User: The target is the DUF6894 domain-containing protein from Rhizobium, and the binder is a nanobody.
Target sequence: MHGPKLKRFFFHVRKGKELVRDREGALFNDVGDAITEALICAKTGRGHKGNVGSTGKAFEITDETGKLLATVPIA
Starting nanobody: QVQLQESGGGLVQAGGSLRLSCAASGNVSSLIFMGWYRQAPGKEREFVAAIYGPDMLFYADSVKGRFTISRDNAKNTVYLQMNSLKPEDTAVYYCASLDKSYWGQGTQVTVSS

Co-folded model of the target and the binder:
Amino acid sequence: MHGPKLKRFFFHVRKGKELVRDREGALFNDVGDAITEALICAKTGRGHKGNVGSTGKAFEITDETGKLLATVPIA
Amino acid sequence: QVQLQESGGGLVQAGGSLRLSCAASGNVSSLIFMGWYRQAPGKEREFVAAIYGPDMLFYADSVKGRFTISRDNAKNTVYLQMNSLKPEDTAVYYCASLDKSYWGQGTQVTVSS
């Protein structure tokens, strides 16, 4: 019984019509874990994607195919 | 120390609605980030919806607009209102803390066409 399958999630940053794409992504077991990381990042300004800055932004979390899985507001 | 119990599953025709409940007991003050996962036969468990605190809501794209997560802190219960159900929503639905320390036993939802 070895570790869970890891999936790559991408944490794009949306502000209005502008989208800054995360080209590297990060590995998590599921989108719930990815949402947790995005929430930590949004609330503390820290995390895998560094300091994401000010209000009016959101993470758009996608899978490898680009399918939108979740949106996490950044303060 | 925390026990989660799902209820409300069943058989429903496509287009129908169900409301799932997740009652929490024990040291429930630590359950700020709660959610729902589901697992269909032969598939991996997948995220459905989550609620952080009183009103920060998250949804998988496949259920957005059809499912609503909510909580009643007086009853220590998290709900999943499922509307416009489709056969592809058929699964065992699990309530869980999002850190995955606590899981319910699951409730079967079957959507017939």
């Amino acid at each position: 019984m070895h570790g869970p399958k890891l999936k790559r999630f991408f944490f794009h940053v949306r502000k209005g019509k502008e989208l800054v794409r995360d080209r590297e992504g990060a590995l998590f077991n599921d989108v719930g874990d990815a949402i947790t990381e995005a929430l930590i990042c949004a609330k503390t300004g820290r995390g895998h994607k560094g300091n994401v800055g000010s209000t009016g932004k959101a993470f758009e979390i996608t899978d490898e195919t680009g399918k939108l899985l979740a949106t996490v507001p950044i303060a | 120390q925390v026990q989660l119990q799902e209820s409300g599953g069943g058989l429903v025709q496509a287009g129908g609605s169900l409301r799932l409940s997740c009652a929490a007991s024990g040291n429930v003050s630590s359950l700020i980030f709660m959610g729902w996962y589901r697992q269909a036969p032969g598939k991996e468990r997948e995220f459905v919806a989550a609620i952080y605190g009183p009103d920060m809501l998250f949804y998988a794209d496949s259920v957005k607009g059809r499912f609503t997560i909510s909580r009643d802190n007086a009853k220590n219960t998290v709900y999943l209102q499922m509307n416009s159900l489709k056969p592809e929503d058929t699964a065992v639905y699990y309530c869980a803390s999002l850190d995955k320390s606590y899981w319910g036993q699951g409730t079967q939802v079957t959507v017939s066409s």
Everything discussed here, structures and outcomes alike, is computed by models, and no experiment has tested any of it. First variant: P54D. Is it predicted to be a stronger binder than the start?

Expert: Counting sequentially along the nanobody chain, P54 is in CDR2 and has no lasting contact with the target. Yes, the variant is predicted to be stronger, and it becomes the incumbent. D54 makes no steady contact either. Elsewhere, the binder's D61 gains a salt bridge with the target's K67, while Y37 loses its packing on D30 and E44 its salt bridge with K7. One possible reason is that extra negative charge suits a target surface carrying several lysines.

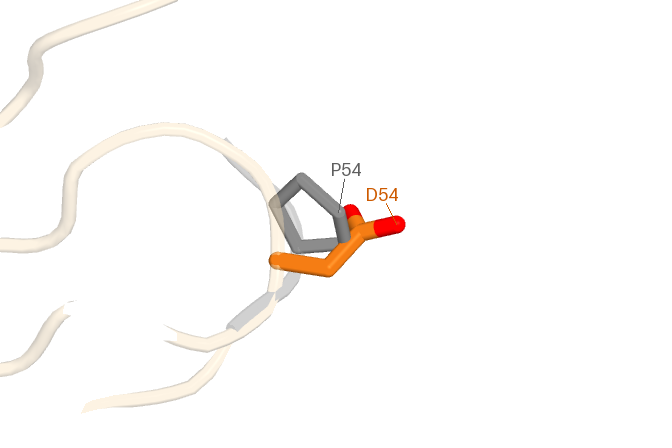
P54D in close-up, with the old side chain gray and the new one orange; no target residue is close enough to be drawn in blue. The close-ups each come from a single predicted structure, whose polar contacts are dashed; only those that persist from model to model count as bonds in the text.

User: Next, F33D+Y59I+K100H. Does this variant show enhanced predicted affinity over the incumbent?

Expert: In CDR1, F33 packs against the target's T36 and L39. In CDR2, Y59 only grazes L69. In CDR3, K100 forms salt bridges with D30 and D33. The prediction is greatly diminished affinity, so the incumbent stays. The model no longer places this variant reliably, leaving no new contacts to read. F33D probably hurts, since it sets a charged side chain against greasy L39, but three edits came together and none can be blamed alone.

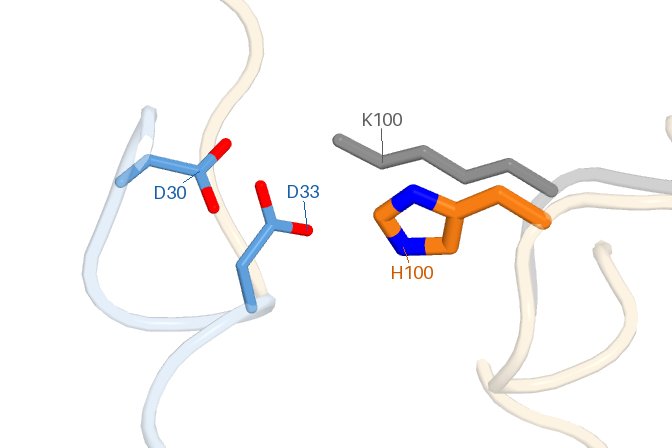
K100H in close-up, with the target's D30 and D33.

User: True or false: the F33L+M56L variant is predicted to outperform the incumbent?

Expert: F33 still lies on T36 and L39, and M56, in CDR2, packs on L39 and P73. True, it is predicted to outperform it, and both edits are carried forward. L33 keeps the same two neighbors as F33, while L56 keeps P73 and gives up L39. Both positions stay nonpolar, which plausibly preserves the greasy contact, though the contacts alone don't explain a gain.

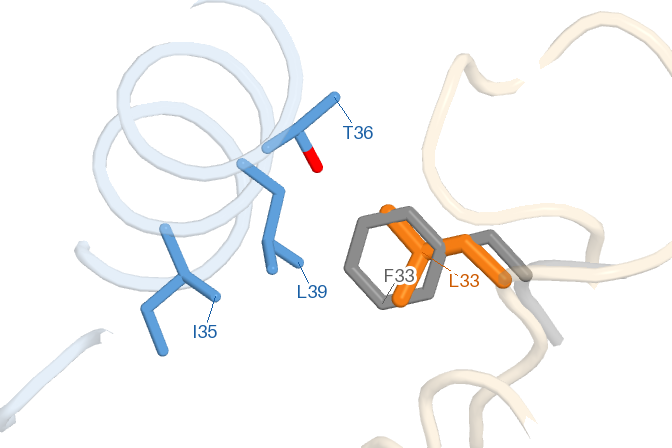
F33L in close-up, with the target's I35, T36 and L39.

User: Now three edits in CDR2: Y52D+D54P+L56M. Is this variant a stronger binder, by prediction?

Expert: Y52 packs on L39 and K43, D54 has no steady contact, and L56 sits on P73. No, it is predicted to be far weaker, and the incumbent is unchanged. There is no trustworthy pose, so the contacts can't say why, or which of the three edits matters most.

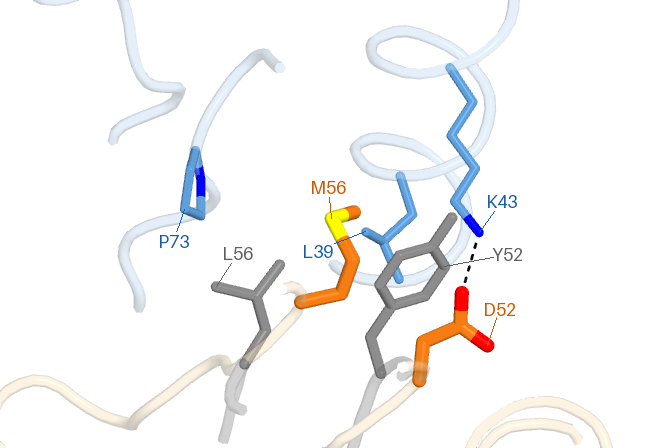
Y52D and L56M in close-up, with the target's L39, K43 and P73.

User: What about Y52D in other company, as I32L+Y52D+S101G? Does it show enhanced predicted affinity over the incumbent?

Expert: I32 in CDR1 and S101 in CDR3 have no steady target contact, and Y52 packs on L39 and K43. Yes, enhanced affinity is predicted, and all three edits join the incumbent. L32 now packs on L39 and K43. D52 keeps L39 and adds a salt bridge with K43, and D54 forms one with the same lysine. G101 touches nothing steadily. F58 loses L39, and K100 loses its salt bridges with D30 and D33. The likely reason is opposite charge: two binder acids now face K43. The gain still belongs to the trio, but Y52D is evidently not ruinous in itself.

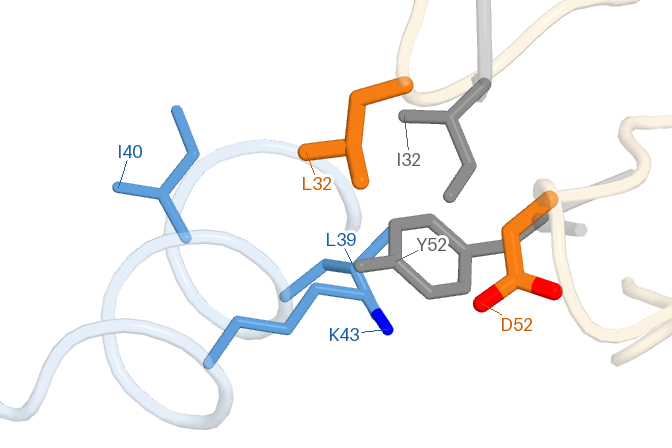
Y52D and I32L in close-up, with the target's L39, I40 and K43.

User: True or false: L56H+F58M is predicted to outperform the incumbent?

Expert: L56 packs on P73, and F58, also in CDR2, packs on I35 and V72. False, it is predicted to underperform badly, and the incumbent holds. The predicted pose is unreliable, so there are no new contacts to compare. Histidine is more polar than leucine, and methionine lacks phenylalanine's aromatic ring; either change could weaken a greasy contact, but the pair isn't separated here.

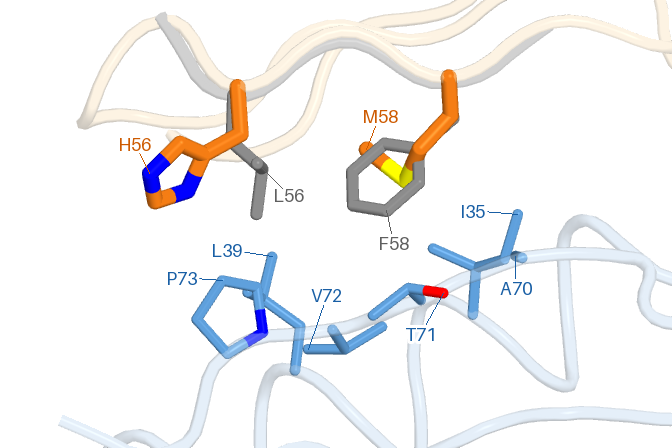
F58M and L56H, with the variant laid onto the earlier design's pose, near the target's I35, L39, A70, T71, V72 and P73.

User: Then D52N+D99G. Is this variant predicted to be a stronger binder?

Expert: D52 packs on L39 and holds a salt bridge with K43, while D99, in CDR3, just brushes T36. No, a much weaker binder is predicted, and nothing is carried forward. N52 scarcely reaches L39, and G99 still only brushes T36. D54 also loses its salt bridge with K43, and L32 loses both L39 and K43. Asparagine has no charge to offer the lysine, which probably matters, though D99G may contribute.

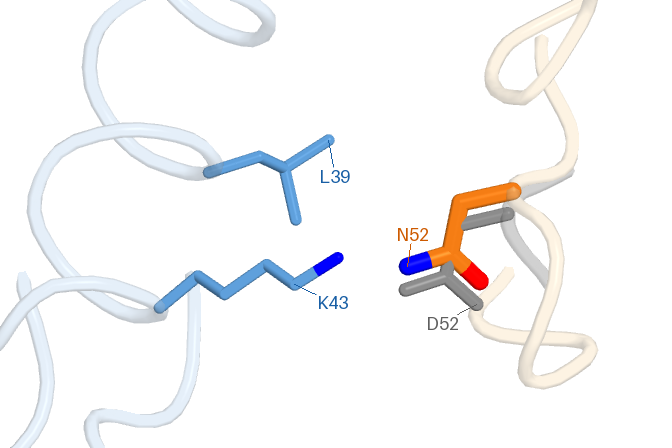
D52N in close-up, with the target's L39 and K43.

User: How about a larger aromatic, in F58W+Y59L? Does it show enhanced predicted affinity over the incumbent?

Expert: F58 packs on I35 and V72, and Y59 has no steady contact. No, the predicted affinity is diminished, though less drastically than for the variant before it. The incumbent stays. W58 actually gains contacts: it packs on I35, L39 and V72, and its side chain hydrogen-bonds to the backbone of T71. L59 remains without steady contact, and D52 loses L39. The added contacts don't explain the drop; tryptophan's extra bulk may carry a cost they don't show.

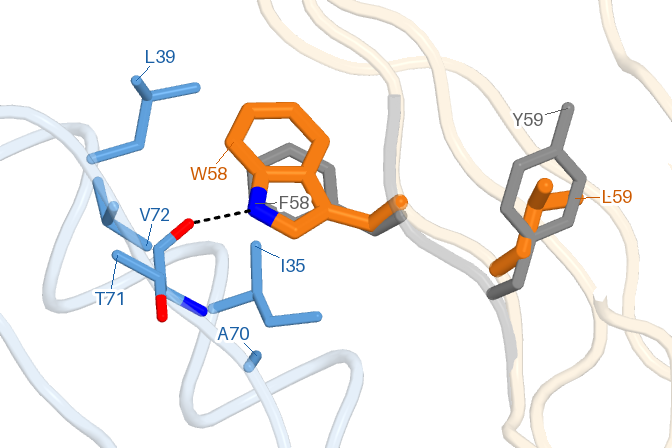
F58W and Y59L in close-up, with the target's I35, L39, A70, T71 and V72.

User: True or false: L56W, on its own, is predicted to outperform the incumbent?

Expert: L56 packs on P73. False, it is predicted to underperform by a wide margin, and L56 is kept. W56 packs on P73 too, so the listed contact doesn't account for the loss. Size is a reasonable suspect, as tryptophan is much bulkier than leucine. With only one edit, the predicted penalty belongs to L56W itself.

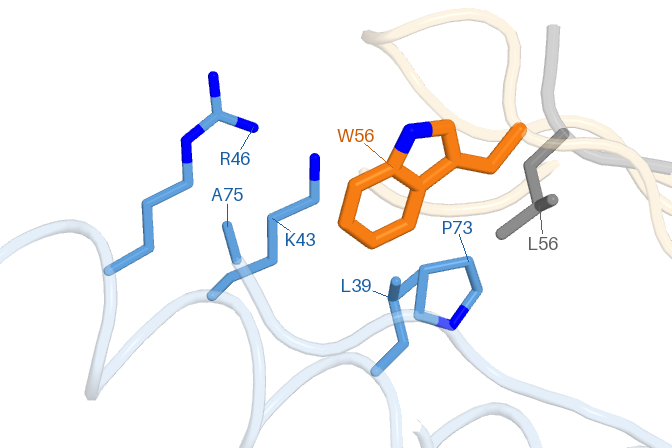
L56W in close-up, with the target's L39, K43, R46, P73 and A75.

User: And F58Y alone. Is that variant a stronger binder, by prediction?

Expert: F58 packs on I35 and V72. No, it is predicted to be far weaker, and the incumbent keeps F58. The model gives no dependable pose. Tyrosine is essentially phenylalanine plus a hydroxyl, so the likely problem is a polar group brought to a nonpolar spot. Again, a single edit carries the whole predicted effect.

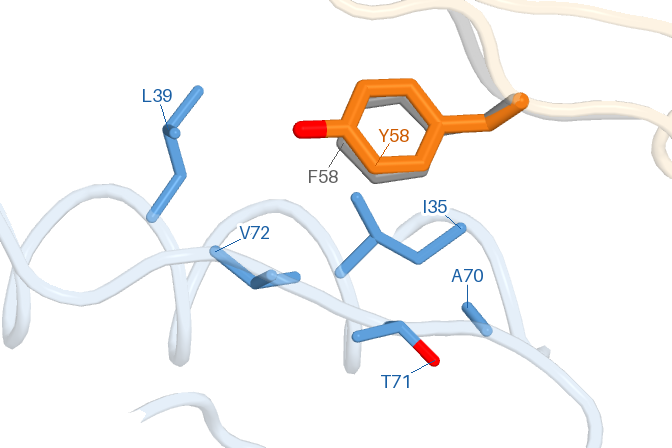
F58Y, with the variant laid onto the earlier design's pose, near the target's I35, L39, A70, T71 and V72.

User: Now CDR3, with L98I. Does it show enhanced predicted affinity over the incumbent?

Expert: L98 packs on G32. Yes, enhanced affinity is predicted, and I98 enters the incumbent. I98 packs on the same glycine, while L33 gains contact with I35. The two side chains are equal in size and greasiness and differ only in branching, so a subtle change of fit is the best guess. The edit stands alone, so the predicted gain is its own.

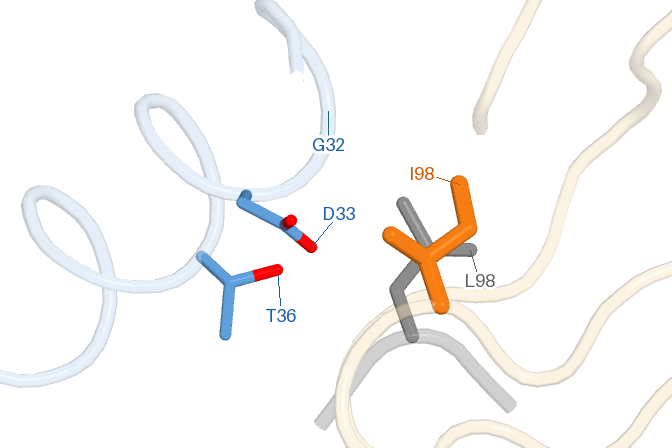
L98I in close-up, with the target's G32, D33 and T36.

User: True or false: L31I+G53V is predicted to outperform the incumbent?

Expert: Neither L31, in CDR1, nor G53, in CDR2, has a steady target contact. True, it is predicted to outperform it, and both edits are carried forward. I31 still touches nothing steadily, V53 only skims K43, and L32 loses I40. These contacts don't explain the improvement, nor can it be divided between the two edits.

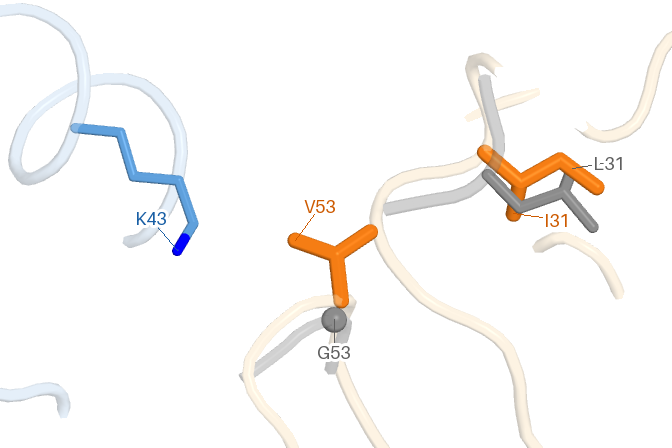
G53V and L31I in close-up, with the target's K43.

User: Next, D52F+L56F+D99N. Is this variant predicted to be a stronger binder?

Expert: D52 packs on L39 and pairs with K43, L56 packs on P73, and D99 brushes T36. No, it is predicted to be much weaker, and the incumbent remains. No reliable pose emerges. D52F removes a negative charge opposite K43, a plausible part of the loss, but the shares of the three edits are unknown.

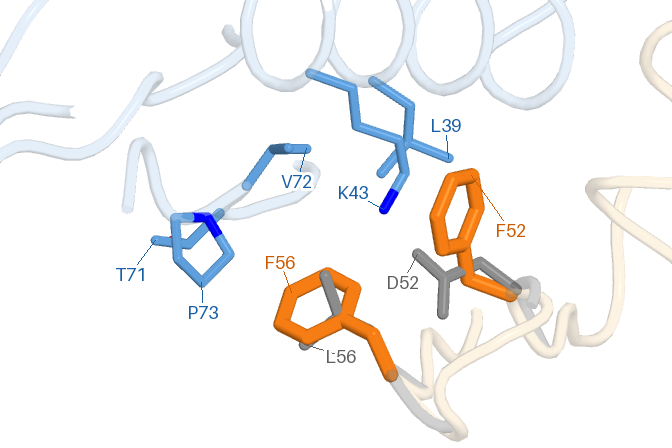
D52F and L56F, with the variant laid onto the earlier design's pose, near the target's L39, K43, T71, V72 and P73.

User: And L33I+V53P+L56W? Does it show enhanced predicted affinity over the incumbent?

Expert: L33 packs on I35 and L39, V53 skims K43, and L56 packs on P73. No, predicted affinity is greatly diminished, and the incumbent stands. The pose can't be trusted. L56W was already costly by itself in an earlier incumbent, so it probably contributes here; what L33I and V53P do remains unresolved.

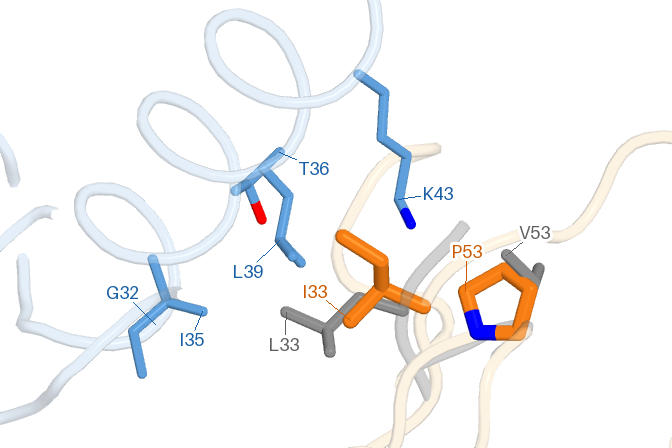
L33I and V53P, with the variant laid onto the earlier design's pose, near the target's G32, I35, T36, L39 and K43.

User: True or false: L32I+L56M+I98L is predicted to outperform the incumbent?

Expert: L32 packs on L39 and K43, L56 on P73, and I98 on G32. False, it is predicted to fall far short, so no edit is kept. I32 holds L39 but loses K43. M56 and L98 keep their predecessors' contacts, while L33 trades I35 for T36. I98L reverses an edit that was favorable alone, which may account for part of the drop; the contacts don't explain its size.

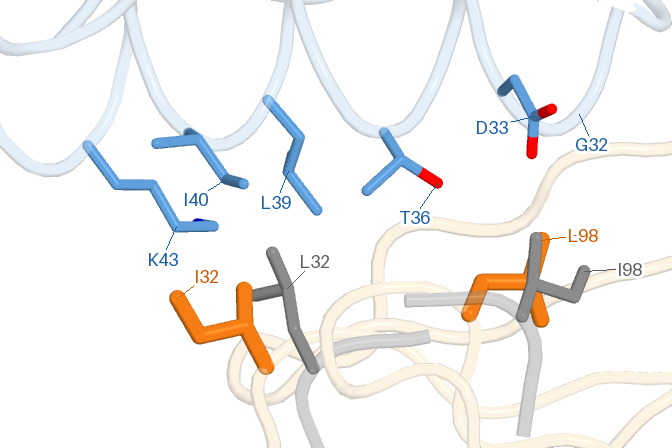
L32I and I98L in close-up, with the target's G32, D33, T36, L39, I40 and K43.

User: What about L32F+F58Y? Is it a stronger binder, by prediction?

Expert: L32 packs on L39 and K43, and F58 now packs on I35, L39 and V72. No, a far weaker binder is predicted, and the incumbent is unchanged. F32 packs on I40 and K43, and Y58 on I35, A70 and V72. Both thus lose L39, and D52 loses its salt bridge with K43. F58Y was harmful alone, so its hydroxyl is again a likely factor; L32F isn't isolated.

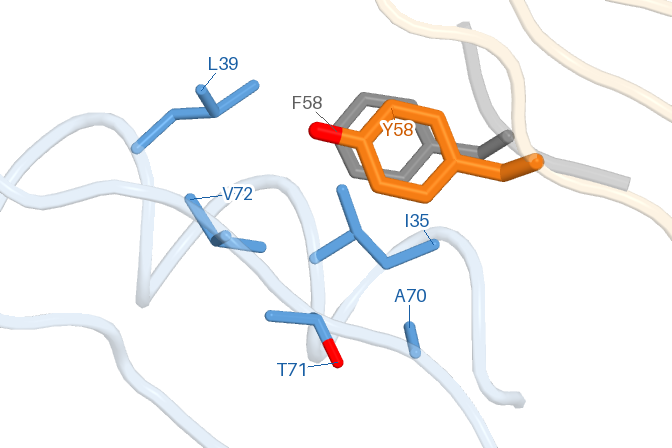
F58Y in close-up, with the target's I35, L39, A70, T71 and V72.

User: And L32F+F58L+D99E? Does it show enhanced predicted affinity over the incumbent?

Expert: L32 and F58 have the contacts just described, and D99 brushes T36. No, the predicted affinity is greatly diminished, and the incumbent stays. F32 packs only on I40. L58 merely grazes I35, T71, V72 and P73, whereas E99 packs on T36. L33 loses I35, and Y37 exchanges its contacts with D30 for a side-chain hydrogen bond to the backbone of G32. Leucine is smaller than phenylalanine and has no ring, which probably explains the thin contact at 58, but the overall loss is shared among three edits.

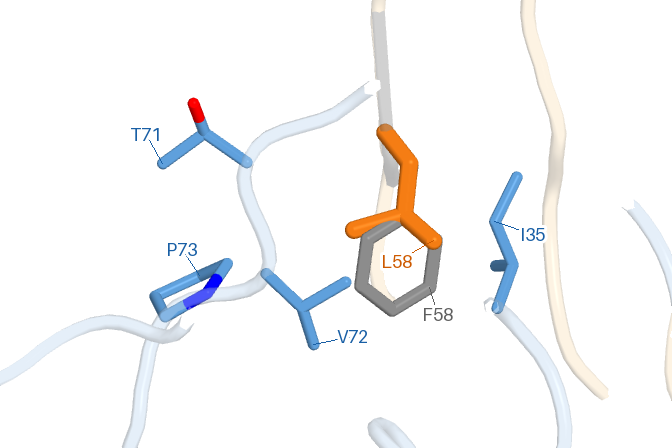
F58L in close-up, with the old binder laid onto the new pose, near the target's I35, T71, V72 and P73.

User: Which design is the overall best, and how does it differ from the start?

Expert: It is the incumbent that includes L31I+G53V. Relative to the start it carries L31I, I32L, F33L, Y52D, G53V, P54D, M56L, L98I and S101G, and it is predicted to bind far more strongly.
Final nanobody: QVQLQESGGGLVQAGGSLRLSCAASGNVSSILLMGWYRQAPGKEREFVAAIDVDDLLFYADSVKGRFTISRDNAKNTVYLQMNSLKPEDTAVYYCASIDKGYWGQGTQVTVSS

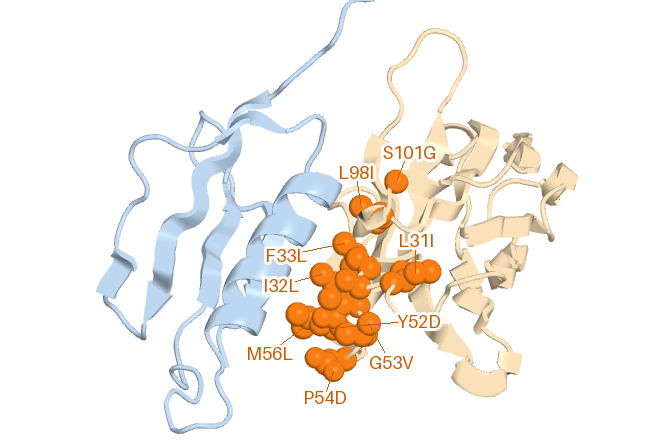
The whole final complex, with the target pale blue, the binder pale orange, and the side chains that differ from the start shown as orange spheres.

User: So what does this target want from a binder?

Expert: The predictions favor greasy side chains over the target's I35, L39, V72 and P73, with acids placed to meet its lysines.

Position 58 is the most demanding. Keep phenylalanine: tyrosine is much worse alone, and tryptophan, methionine and leucine appear only in losing combinations. At 56, leucine on P73 is favored. Avoid tryptophan, which is costly alone; histidine and phenylalanine also lost, but alongside other edits.

In CDR1, leucines at 32 and 33 cover L39, with L32 also on K43 and L33 on I35. The alternatives tried since they were adopted all lost, though never in isolation. At 98, isoleucine against G32 is favored over leucine by a single-edit comparison.

For charge, D52 and D54 both pair with K43 in the final model. P54D helped by itself, while Y52D helped only as part of a trio. Replacing D52 with asparagine or phenylalanine went badly, again in mixed variants. K100's salt bridges with D30 and D33 seem dispensable, since a better design lost them.

The framework also contributes: F47 packs on V31, G32 and I35, E44 pairs with K7, D61 pairs with K67, and Y37 contacts D30. None of these four was varied, so keeping them is the cautious choice rather than a tested lesson. The benefit of L31I+G53V remains unexplained by contacts, a reminder that counting neighbors doesn't predict everything.